The target is a DUF2508 domain-containing protein from Bacillota, and the sequence shown may be only one domain of it. The site is mostly helical, with a short loop at Val56 to Glu58. It mixes greasy residues (Phe53, Val62, Ile66, Phe67, Ile69) with charged ones: the acids Glu50, Asp63 and Glu70, and the bases Lys73 and Lys74. Every structure and outcome below is computed by a prediction model; none has been measured in an assay.

Target sequence: MENALSTYIGKLTGRFSGIKNSIKSEDTGRESQEMLECVQKAMTEWCEAEKFFENVSEPELVDYAIFRIEACKKRYMYLLKKAKDMGIKVDL

The binder is a nanobody, which meets the target mainly through its three variable loops, CDR1, CDR2 and CDR3. Residues are numbered sequentially along each chain, not by an antibody scheme.

Starting nanobody, the first reference: QVQLQESGGGLVQAGGSLRLSCAVSGIIFSDAYMYWYRQAPGKQRELVAIITPLLSTYYADSAKGRFTISRDNTKNTVYLQMDNLKPEDTAVYYCNAIQDGARYWGQGTQVTVSS

Structure prediction before any mutation:
């Protein structure tokens, strides 16, 4: 039986696979490719922060884990917006 | 204005069950991290349970196996199902939310478990 975290990770992984598969490099320059790699790294870090919370056992770490998730999500959303502002197509 | 309103508290015999609700307005509930805390008289407030926007949960040791947190984003409401209640569960139970770096508290609902 899959738990909610496994389902969540599957959704994030699927979205990132779609980004890689649907991003065309024909007209993208080095700056655009570096931005896409930053978006991918930010998504991975957000996923890792969610996994960290799922495995928290000490009550003193709970708020830290939540704060970390929120920070990673905001950074991902910022970079995604910046990529879209640069005209980079991100399939989400 | 952000409002968190708890309900469902009351008096119950040991071994019984209660379901607490917390209705939330003034924030984007689906993005909120929802917490239940409790505080018995003369004791420090303690964390009971958390549910995240993606439905991951955390339970304090005192709650594991007996309490279940859940949420309904269509009603902007978080719940705490409390089963097999014990007199030591007697406390004021508080709903709490974190969204966009801010923490919001409800007024609390009294739960009293008699032996």
């Amino acid at each position: 039986m899959e738990n909610a975290l496994s389902t969540y990770i599957g959704k994030l992984t699927g979205r990132f696979s779609g980004i890689k598969n649907s991003i065309k490099s024909e007209d993208t320059g080095r700056e655009s490719q570096e931005m896409l790699e930053c978006v991918q790294k930010a998504m991975t870090e957000w996923c890792e922060a969610e996994k960290f919370f799922e495995n928290v056992s000490e009550p003193e770490l709970v708020d830290y884990a939540i704060f970390r998730i929120e920070a990673c999500k905001k950074r991902y959303m910022y970079l995604l917006k910046k990529a879209k502002d640069m005209g980079i197509k991100v399939d989400l | 204005q952000v409002q968190l309103q708890e309900s469902g508290g009351g008096l119950v015999q040991a071994g019984g069950s209660l379901r607490l609700s917390c209705a939330v307005s003034g924030i984007i509930f689906s993005d909120a991290y929802m917490y239940w805390y409790r505080q018995a008289p003369g004791k420090q407030r303690e964390l009971v349970a958390i549910i995240t926007p993606l439905l991951s949960t955390y339970y304090a040791d005192s709650a594991k196996g007996r309490f279940t947190i859940s949420r309904d984003n269509t009603k902007n409401t978080v719940y705490l199902q409390m089963d097999n209640l014990k007199p030591e569960d007697t406390a004021v139970y508080y709903c709490n939310a974190i969204q966009d770096g801010a923490r919001y508290w409800g007024q609390g609902t009294q739960v009293t478990v008699s032996s």

In CDR1 of the nanobody, Tyr33 lies against the target's Ile66 and Ile69, while in CDR3 Gln99 makes only slight contact with the target's Glu70. How does a mutant with Tyr33→Phe and Gln99→Ala compare with the reference?

Result: It is predicted to bind better, and becomes the new reference. Phe33 keeps both isoleucine contacts, and Ala99 still only grazes Glu70. Elsewhere, the nanobody's Asp31 gains a salt bridge with the target's Lys73, and its Leu54 reaches Leu5. Losing a polar hydroxyl beside isoleucines may help, but the two mutations are not separated.

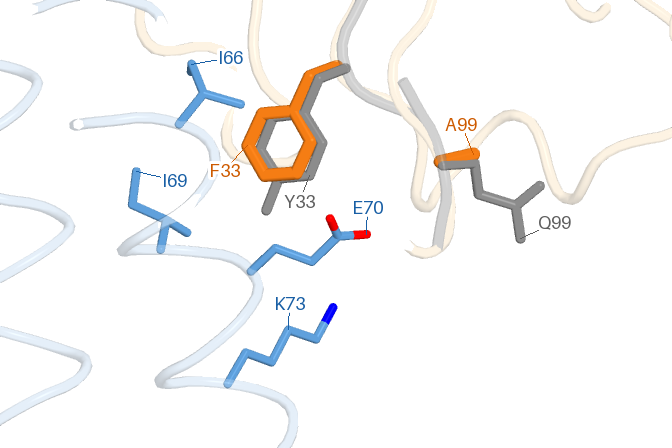
Tyr33→Phe and Gln99→Ala near the target's Ile66, Ile69, Glu70 and Lys73, with the old side chains gray, the new ones orange and the target's residues blue. Dashes in these pictures mark polar contacts in a single prediction; the text goes by what most predictions agree on, which may be fewer bonds.

Leu55 sits in CDR2 of the nanobody and has no lasting contact with the target. What happens with the single mutation Leu55→Tyr?

Result: The mutant is predicted to bind far worse, so the reference stays. Tyr55 finds no lasting contact either, and the nanobody's Tyr58 even gains one with the target's Val56. The contacts do not explain so large a loss.

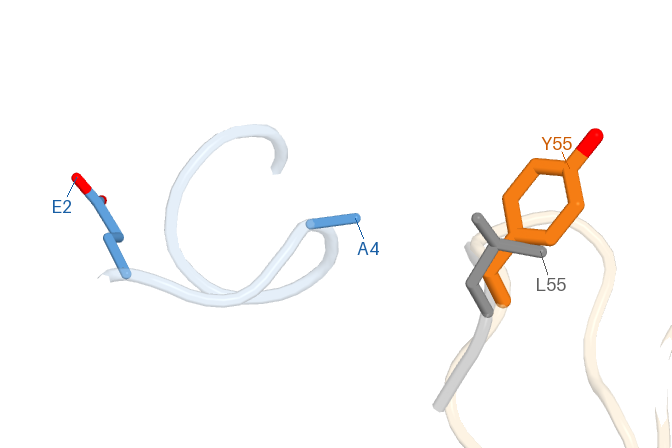
Leu55→Tyr, with the target's Glu2 and Ala4.

Three nanobody positions change together here. Tyr35 in CDR1 hydrogen-bonds to the target's Asp63; Ile98 in CDR3 packs against Phe67; Asp100, also in CDR3, forms a salt bridge with Lys74 but lies close to the like-charged Glu70. What do Tyr35→Leu, Ile98→Val and Asp100→Asn do in combination?

Result: Predicted binding is better, and this mutant becomes the reference. Leu35 gives up the bond to Asp63 for a faint touch on Ile66. Val98 packs on both Ile66 and Phe67. Asn100 keeps its backbone hydrogen bond to Glu70 and has a hydrogen bond to Lys74 in place of the salt bridge. The nanobody's Phe33 now also packs against Glu70. Removing a negative charge near Glu70 is a plausible benefit, though the three effects cannot be told apart.

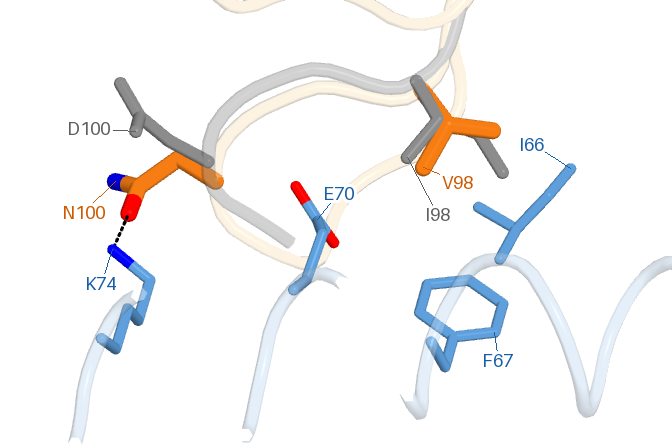
Ile98→Val and Asp100→Asn beside the target's Ile66, Phe67, Glu70 and Lys74.

Leu54, in the nanobody's CDR2, packs on the target's Tyr8 and Glu50. In CDR3, Asn100 and Gly101 both make backbone hydrogen bonds to Glu70, and Asn100 also bonds to Lys74. Does the reference tolerate Leu54→Phe, Asn100→Asp and Gly101→Pro?

Result: No; the mutant is predicted to bind far worse and is not carried forward. The model gives no placement reliable enough to show what the new residues touch. Proline restricts the backbone, which may disturb a loop that relies on backbone bonds, but the blame cannot be assigned to one mutation.

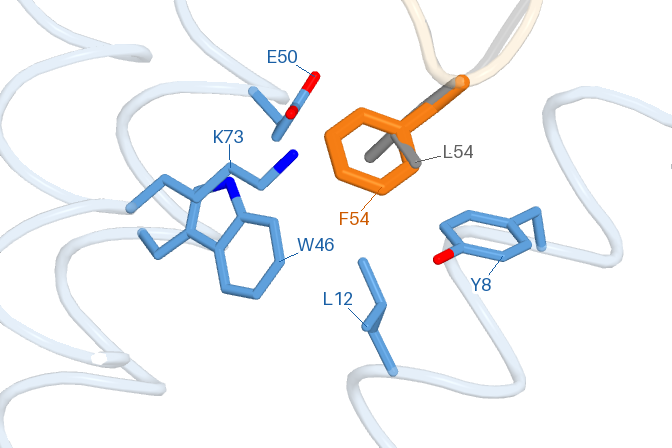
Leu54→Phe, laid onto the earlier design's pose, with the target's Tyr8, Leu12, Trp46, Glu50 and Lys73.

Now Leu54→Ile is joined by Ser56→Met, also in CDR2, and Arg103→Val in CDR3. In the reference, Ser56 packs on the target's Phe53 and Arg103 forms a salt bridge with Asp63. Where does this mutant rank?

Result: Far below the reference in predicted binding, so the reference is unchanged. Again the modelled pose is too uncertain for its contacts to be read. Valine has no charge with which to pair with Asp63, a likely part of the problem, but the CDR2 mutations may contribute as well.

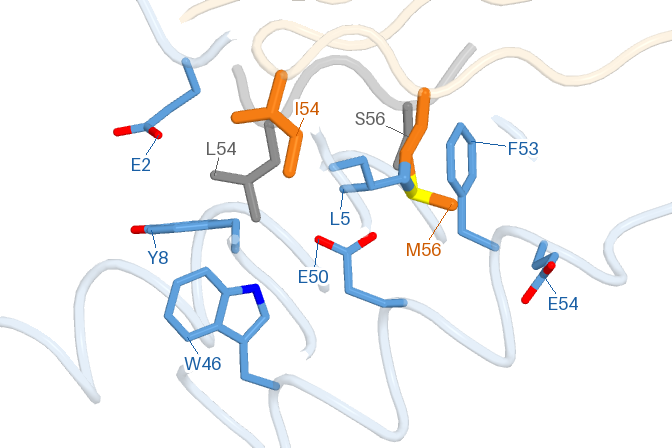
Leu54→Ile and Ser56→Met, with the target's Glu2, Leu5, Tyr8, Trp46, Glu50, Phe53 and Glu54.

Can tyrosine stand in for Arg103, the nanobody's partner for Asp63, when Ala99→Tyr is made alongside Arg103→Tyr in CDR3?

Result: The mutant is predicted to bind worse, and the reference holds. Tyr103 does hydrogen-bond to Asp63 and packs on the target's Phe67, while Tyr99, despite its size, makes only marginal contact with Glu70. A neutral hydrogen bond may be a poorer match for an acid than a charged pair, although Tyr99 could also be costly.

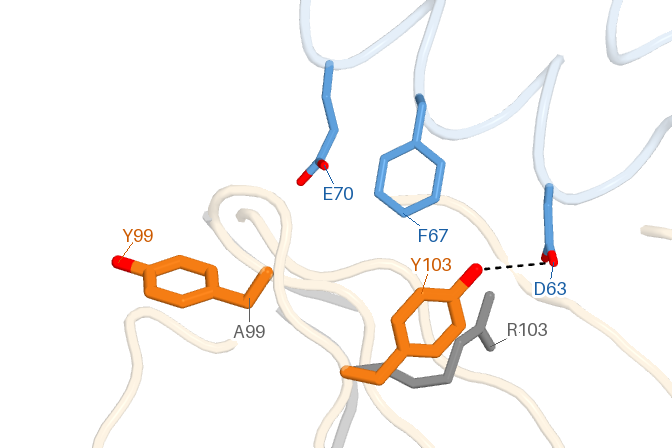
Ala99→Tyr and Arg103→Tyr, with the target's Asp63, Phe67 and Glu70.

Tyr58, in the nanobody's CDR2, packs on the target's Phe53 and Val62. What follows from Tyr58→Phe together with Leu54→Tyr and Arg103→Phe?

Result: A far worse predicted binder; the reference remains in place. No dependable pose emerges, so the new contacts are unknown. Phenylalanine at 103 cannot form the salt bridge with Asp63, which may matter, but three simultaneous mutations leave the cause open.

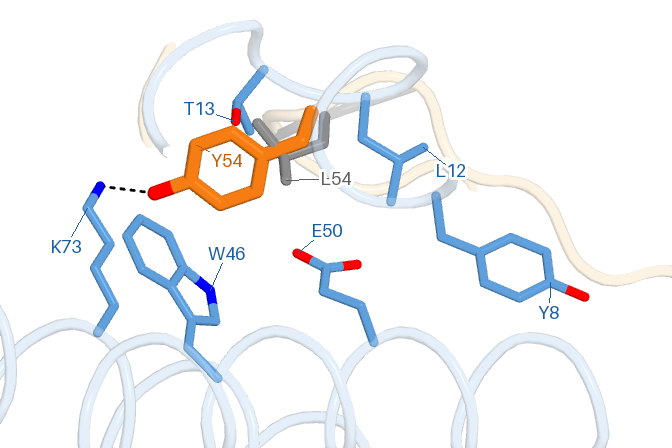
Leu54→Tyr, with the target's Tyr8, Leu12, Thr13, Trp46, Glu50 and Lys73.

Phe33 in CDR1 packs on the target's Ile66, Ile69 and Glu70, whereas its neighbor Met34 has no lasting target contact. What is the effect of Phe33→Tyr with Met34→Leu?

Result: Predicted binding falls far below that of the reference, which is kept. The pose cannot be trusted, so the contacts offer no explanation. Restoring a hydroxyl near the isoleucines may be unfavorable, but Met34→Leu could also be responsible, perhaps through the nanobody's own packing.

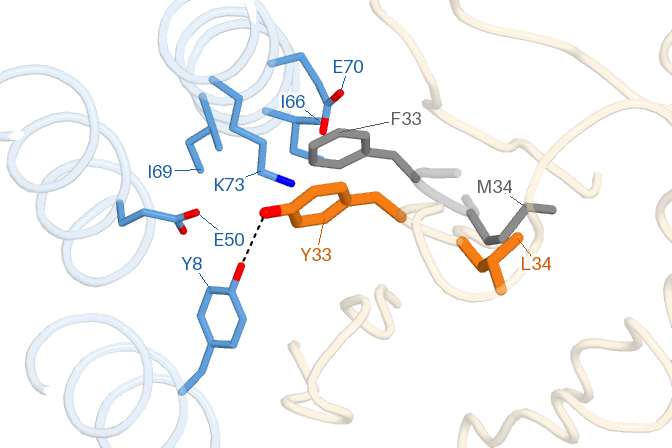
Phe33→Tyr and Met34→Leu, with the target's Tyr8, Glu50, Ile66, Ile69, Glu70 and Lys73.

Ile50, in the nanobody's CDR2, packs on the target's Phe53 and Val62. How does the slightly smaller valine fare there, as the lone mutation Ile50→Val?

Result: This mutant is predicted to bind better and becomes the reference. Val50 retains Phe53 but loses Val62, so the contacts alone would not suggest a gain. Valine's smaller size may ease crowding, and because the mutation stands alone, the predicted improvement belongs to it.

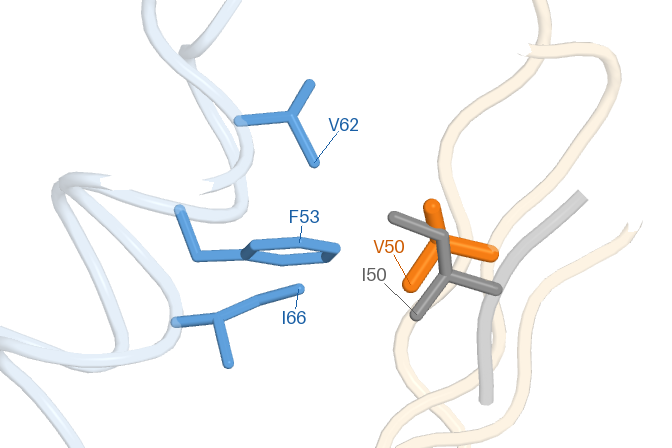
Ile50→Val, with the target's Phe53, Val62 and Ile66.

In the current reference, the nanobody's Leu55 packs on the target's Ala4, while Ala102 in CDR3 has no lasting target contact. Do Leu55→Gly and Ala102→Arg change the ranking?

Result: Hardly at all: predicted binding is about the same, and the reference is retained. Gly55 loses Ala4, and Arg102 finds no lasting partner. The Leu55 contact may be worth little, or a small loss may be offset elsewhere.

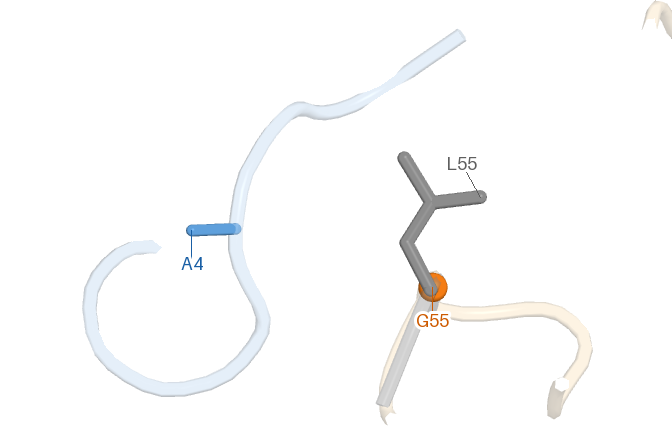
Leu55→Gly, with the target's Ala4.

Tyr58 now packs across the target's Phe53, Val56, Ser57, Pro59 and Val62, and nearby Ser56 packs on Phe53. What becomes of the interface with Ser56→Gly and Tyr58→Thr?

Result: The mutant is predicted to bind far worse and is dropped. Thr58 keeps only Phe53, which Gly56 scarcely meets. Threonine is too small to replace a broad aromatic ring, a likely reason for much of the loss, though Ser56→Gly may add to it.

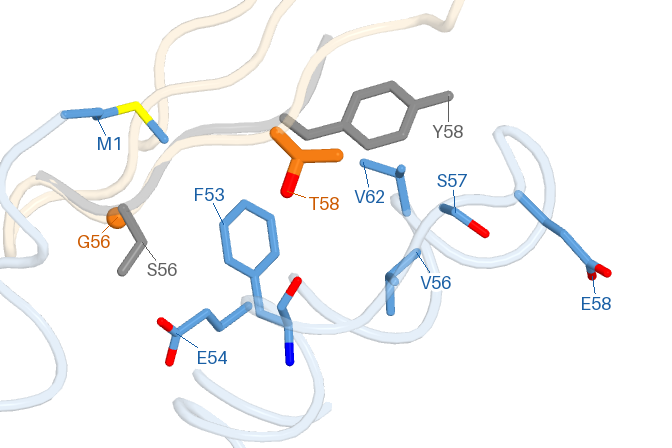
Ser56→Gly and Tyr58→Thr, with the target's Met1, Phe53, Glu54, Val56, Ser57, Glu58 and Val62.

Could a positive charge near the target's Glu70 help? Consider Val98→Lys in CDR3, made together with Phe33→Met in CDR1.

Result: Predicted binding is far worse, and the reference stands. Lys98 does form a salt bridge with Glu70 while still packing on Ile66 and Phe67, and Met33 keeps Ile66 and Ile69 but not Glu70. Elsewhere in the nanobody, Leu54 gains Trp46 and Ser56 a hydrogen bond to Glu50. Yet the backbone bonds of Asn100 and Gly101 to Glu70 vanish, as does Asn100's bond to Lys74. The new charge may disrupt that network, but Met33 is not ruled out.

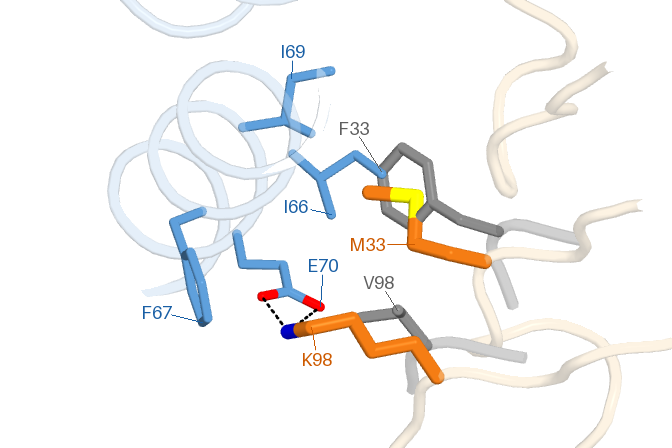
Phe33→Met and Val98→Lys, with the target's Ile66, Phe67, Ile69 and Glu70.

What does the nanobody's Arg103 contribute by itself, when Arg103→Phe is the only mutation?

Result: A great deal, it seems: the mutant is predicted to bind far worse, and the reference is kept. Phe103 packs on the target's Phe67 but has no salt bridge with Asp63. Greasy contact apparently does not compensate for leaving that acid without its charged partner.

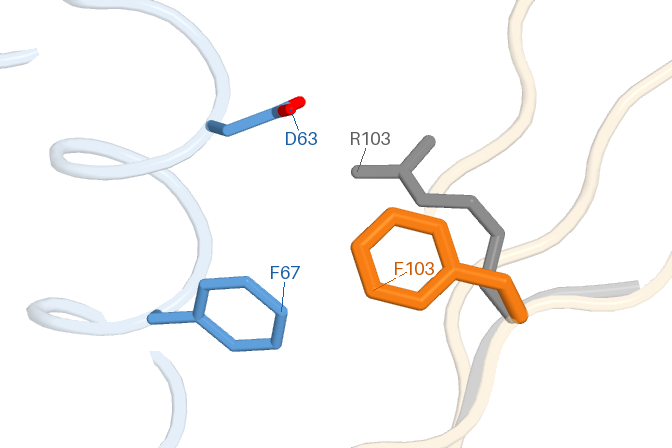
Arg103→Phe, with the target's Asp63 and Phe67.

Thr57, in the nanobody's CDR2, only brushes the target's Phe53, next to the broad contact made by Tyr58. How do Thr57→Ile and Tyr58→His perform together?

Result: The mutant is predicted to bind worse, leaving the reference unchanged. Ile57 touches Phe53 no more firmly than threonine did. His58 holds Phe53 and Val62 but loses Val56, Ser57 and Pro59. Histidine's smaller, more polar ring probably covers this surface less well, though Ile57 may share the blame.

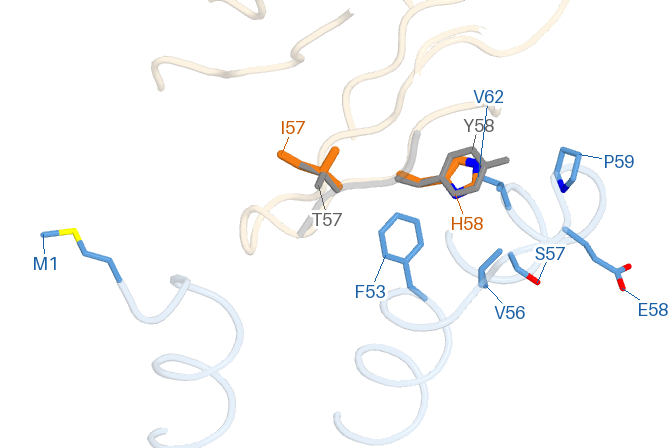
Thr57→Ile and Tyr58→His, with the target's Met1, Phe53, Val56, Ser57, Glu58, Pro59 and Val62.

Next, a larger aromatic enters CDR1 while two CDR2 side chains shrink: Phe33→Trp, Leu54→Ala and Tyr58→Leu. Does the exchange pay off?

Result: It does not; predicted binding is far worse, and the reference stays. Trp33 adds contact with the target's Phe53 and a hydrogen bond to Glu70. Ala54 loses Glu50 but keeps Tyr8, and Leu58 loses Ser57 and Pro59. The whole pose shifts, costing Ser56 its contact with Phe53 and Asn100 and Gly101 their backbone bonds to Glu70. Tryptophan's bulk may force the shift, but the smaller CDR2 residues could equally allow it.

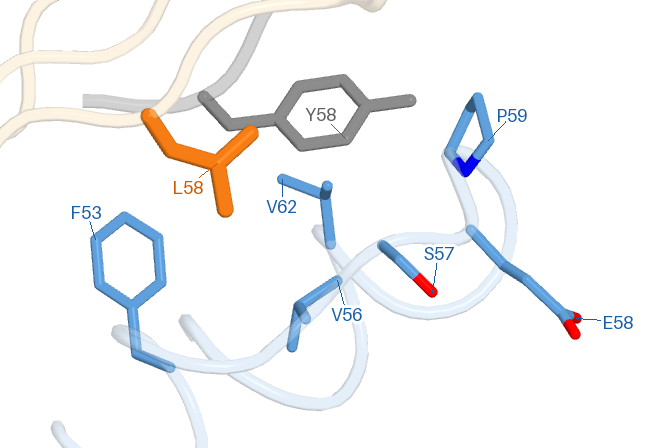
Tyr58→Leu, with the target's Phe53, Val56, Ser57, Glu58, Pro59 and Val62.

Val50 packs on the target's Phe53. Is there room for a large aromatic there, in a mutant carrying Val50→Tyr and Arg103→Tyr?

Result: Probably not: this mutant is predicted to bind far worse and is set aside. The model settles on no convincing pose, so contacts cannot be compared. Tyrosine may be too bulky for position 50, but the loss of Arg103's charge is mixed into the same result.

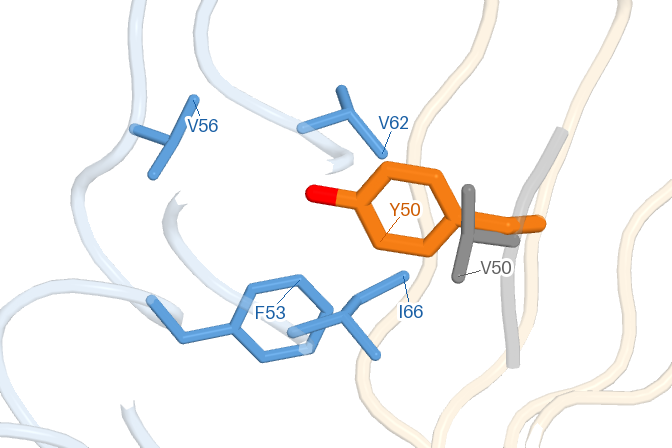
Val50→Tyr, with the target's Phe53, Val56, Val62 and Ile66.

Finally for CDR1, what if an acid replaces the aromatic, with Phe33→Glu accompanied by Leu54→Thr in CDR2?

Result: The mutant is predicted to bind far worse, and the reference is retained. Glu33 still packs on the target's Ile66 and Glu70 but loses Ile69, and its negative charge lies close to that of Glu70. Thr54 keeps Tyr8 and Glu50 and adds a hydrogen bond to Glu50. Repulsion between the two acids is a likely cause, although Leu54→Thr is not cleared.

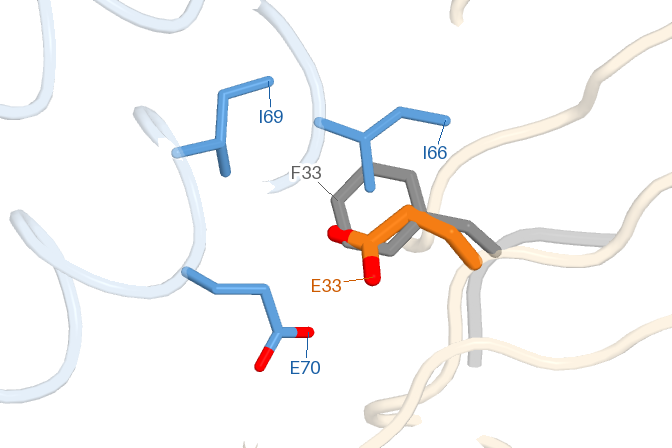
Phe33→Glu, with the target's Ile66, Ile69 and Glu70.

The best design is therefore the reference set by Ile50→Val. It also carries Tyr33→Phe, Tyr35→Leu, Ile98→Val, Gln99→Ala and Asp100→Asn, and is predicted to bind far better than the starting nanobody.

Best design: QVQLQESGGGLVQAGGSLRLSCAVSGIIFSDAFMLWYRQAPGKQRELVAVITPLLSTYYADSAKGRFTISRDNTKNTVYLQMDNLKPEDTAVYYCNAVANGARYWGQGTQVTVSS

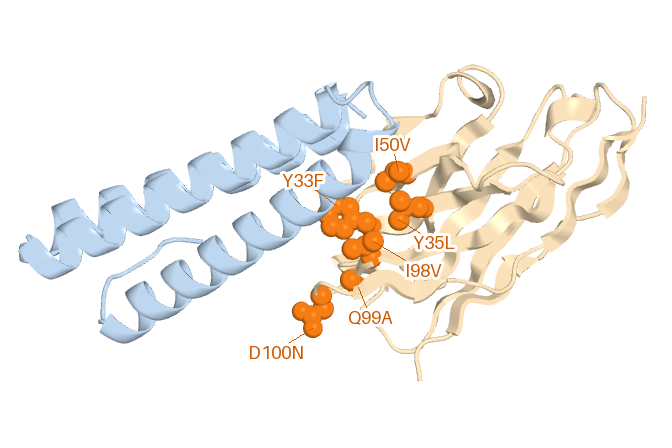
The whole complex, with the target pale blue, the nanobody pale orange and the side chains that differ from the start shown as orange spheres.

What does this target want from a binder? The predictions most clearly favor a positive charge at position 103, facing the target's Asp63: phenylalanine alone there is far worse, and every mutant lacking Arg103 ranks lower. Position 50 favors a compact greasy residue, with valine ahead of isoleucine; tyrosine fails, but only in company. Position 58 appears to need tyrosine's broad aromatic surface over Phe53, Val56 and Pro59, since all replacements tried lose ground, always alongside other mutations. Phenylalanine is the best residue seen at position 33, against Ile66 and Ile69, and leucine at position 54, against Tyr8 and Glu50, with the same caution.

Around Glu70, the predictions favor asparagine at 100 and glycine at 101, whose backbones both bond to that acid, with a small greasy residue at 98. Adding negative charge near Glu70 looks unwise, and a new positive charge is no sure remedy. Position 55 seems to accept glycine but not tyrosine. The broader lesson is that a gained contact does not guarantee better predicted binding: it has to fit without disturbing the contacts already there.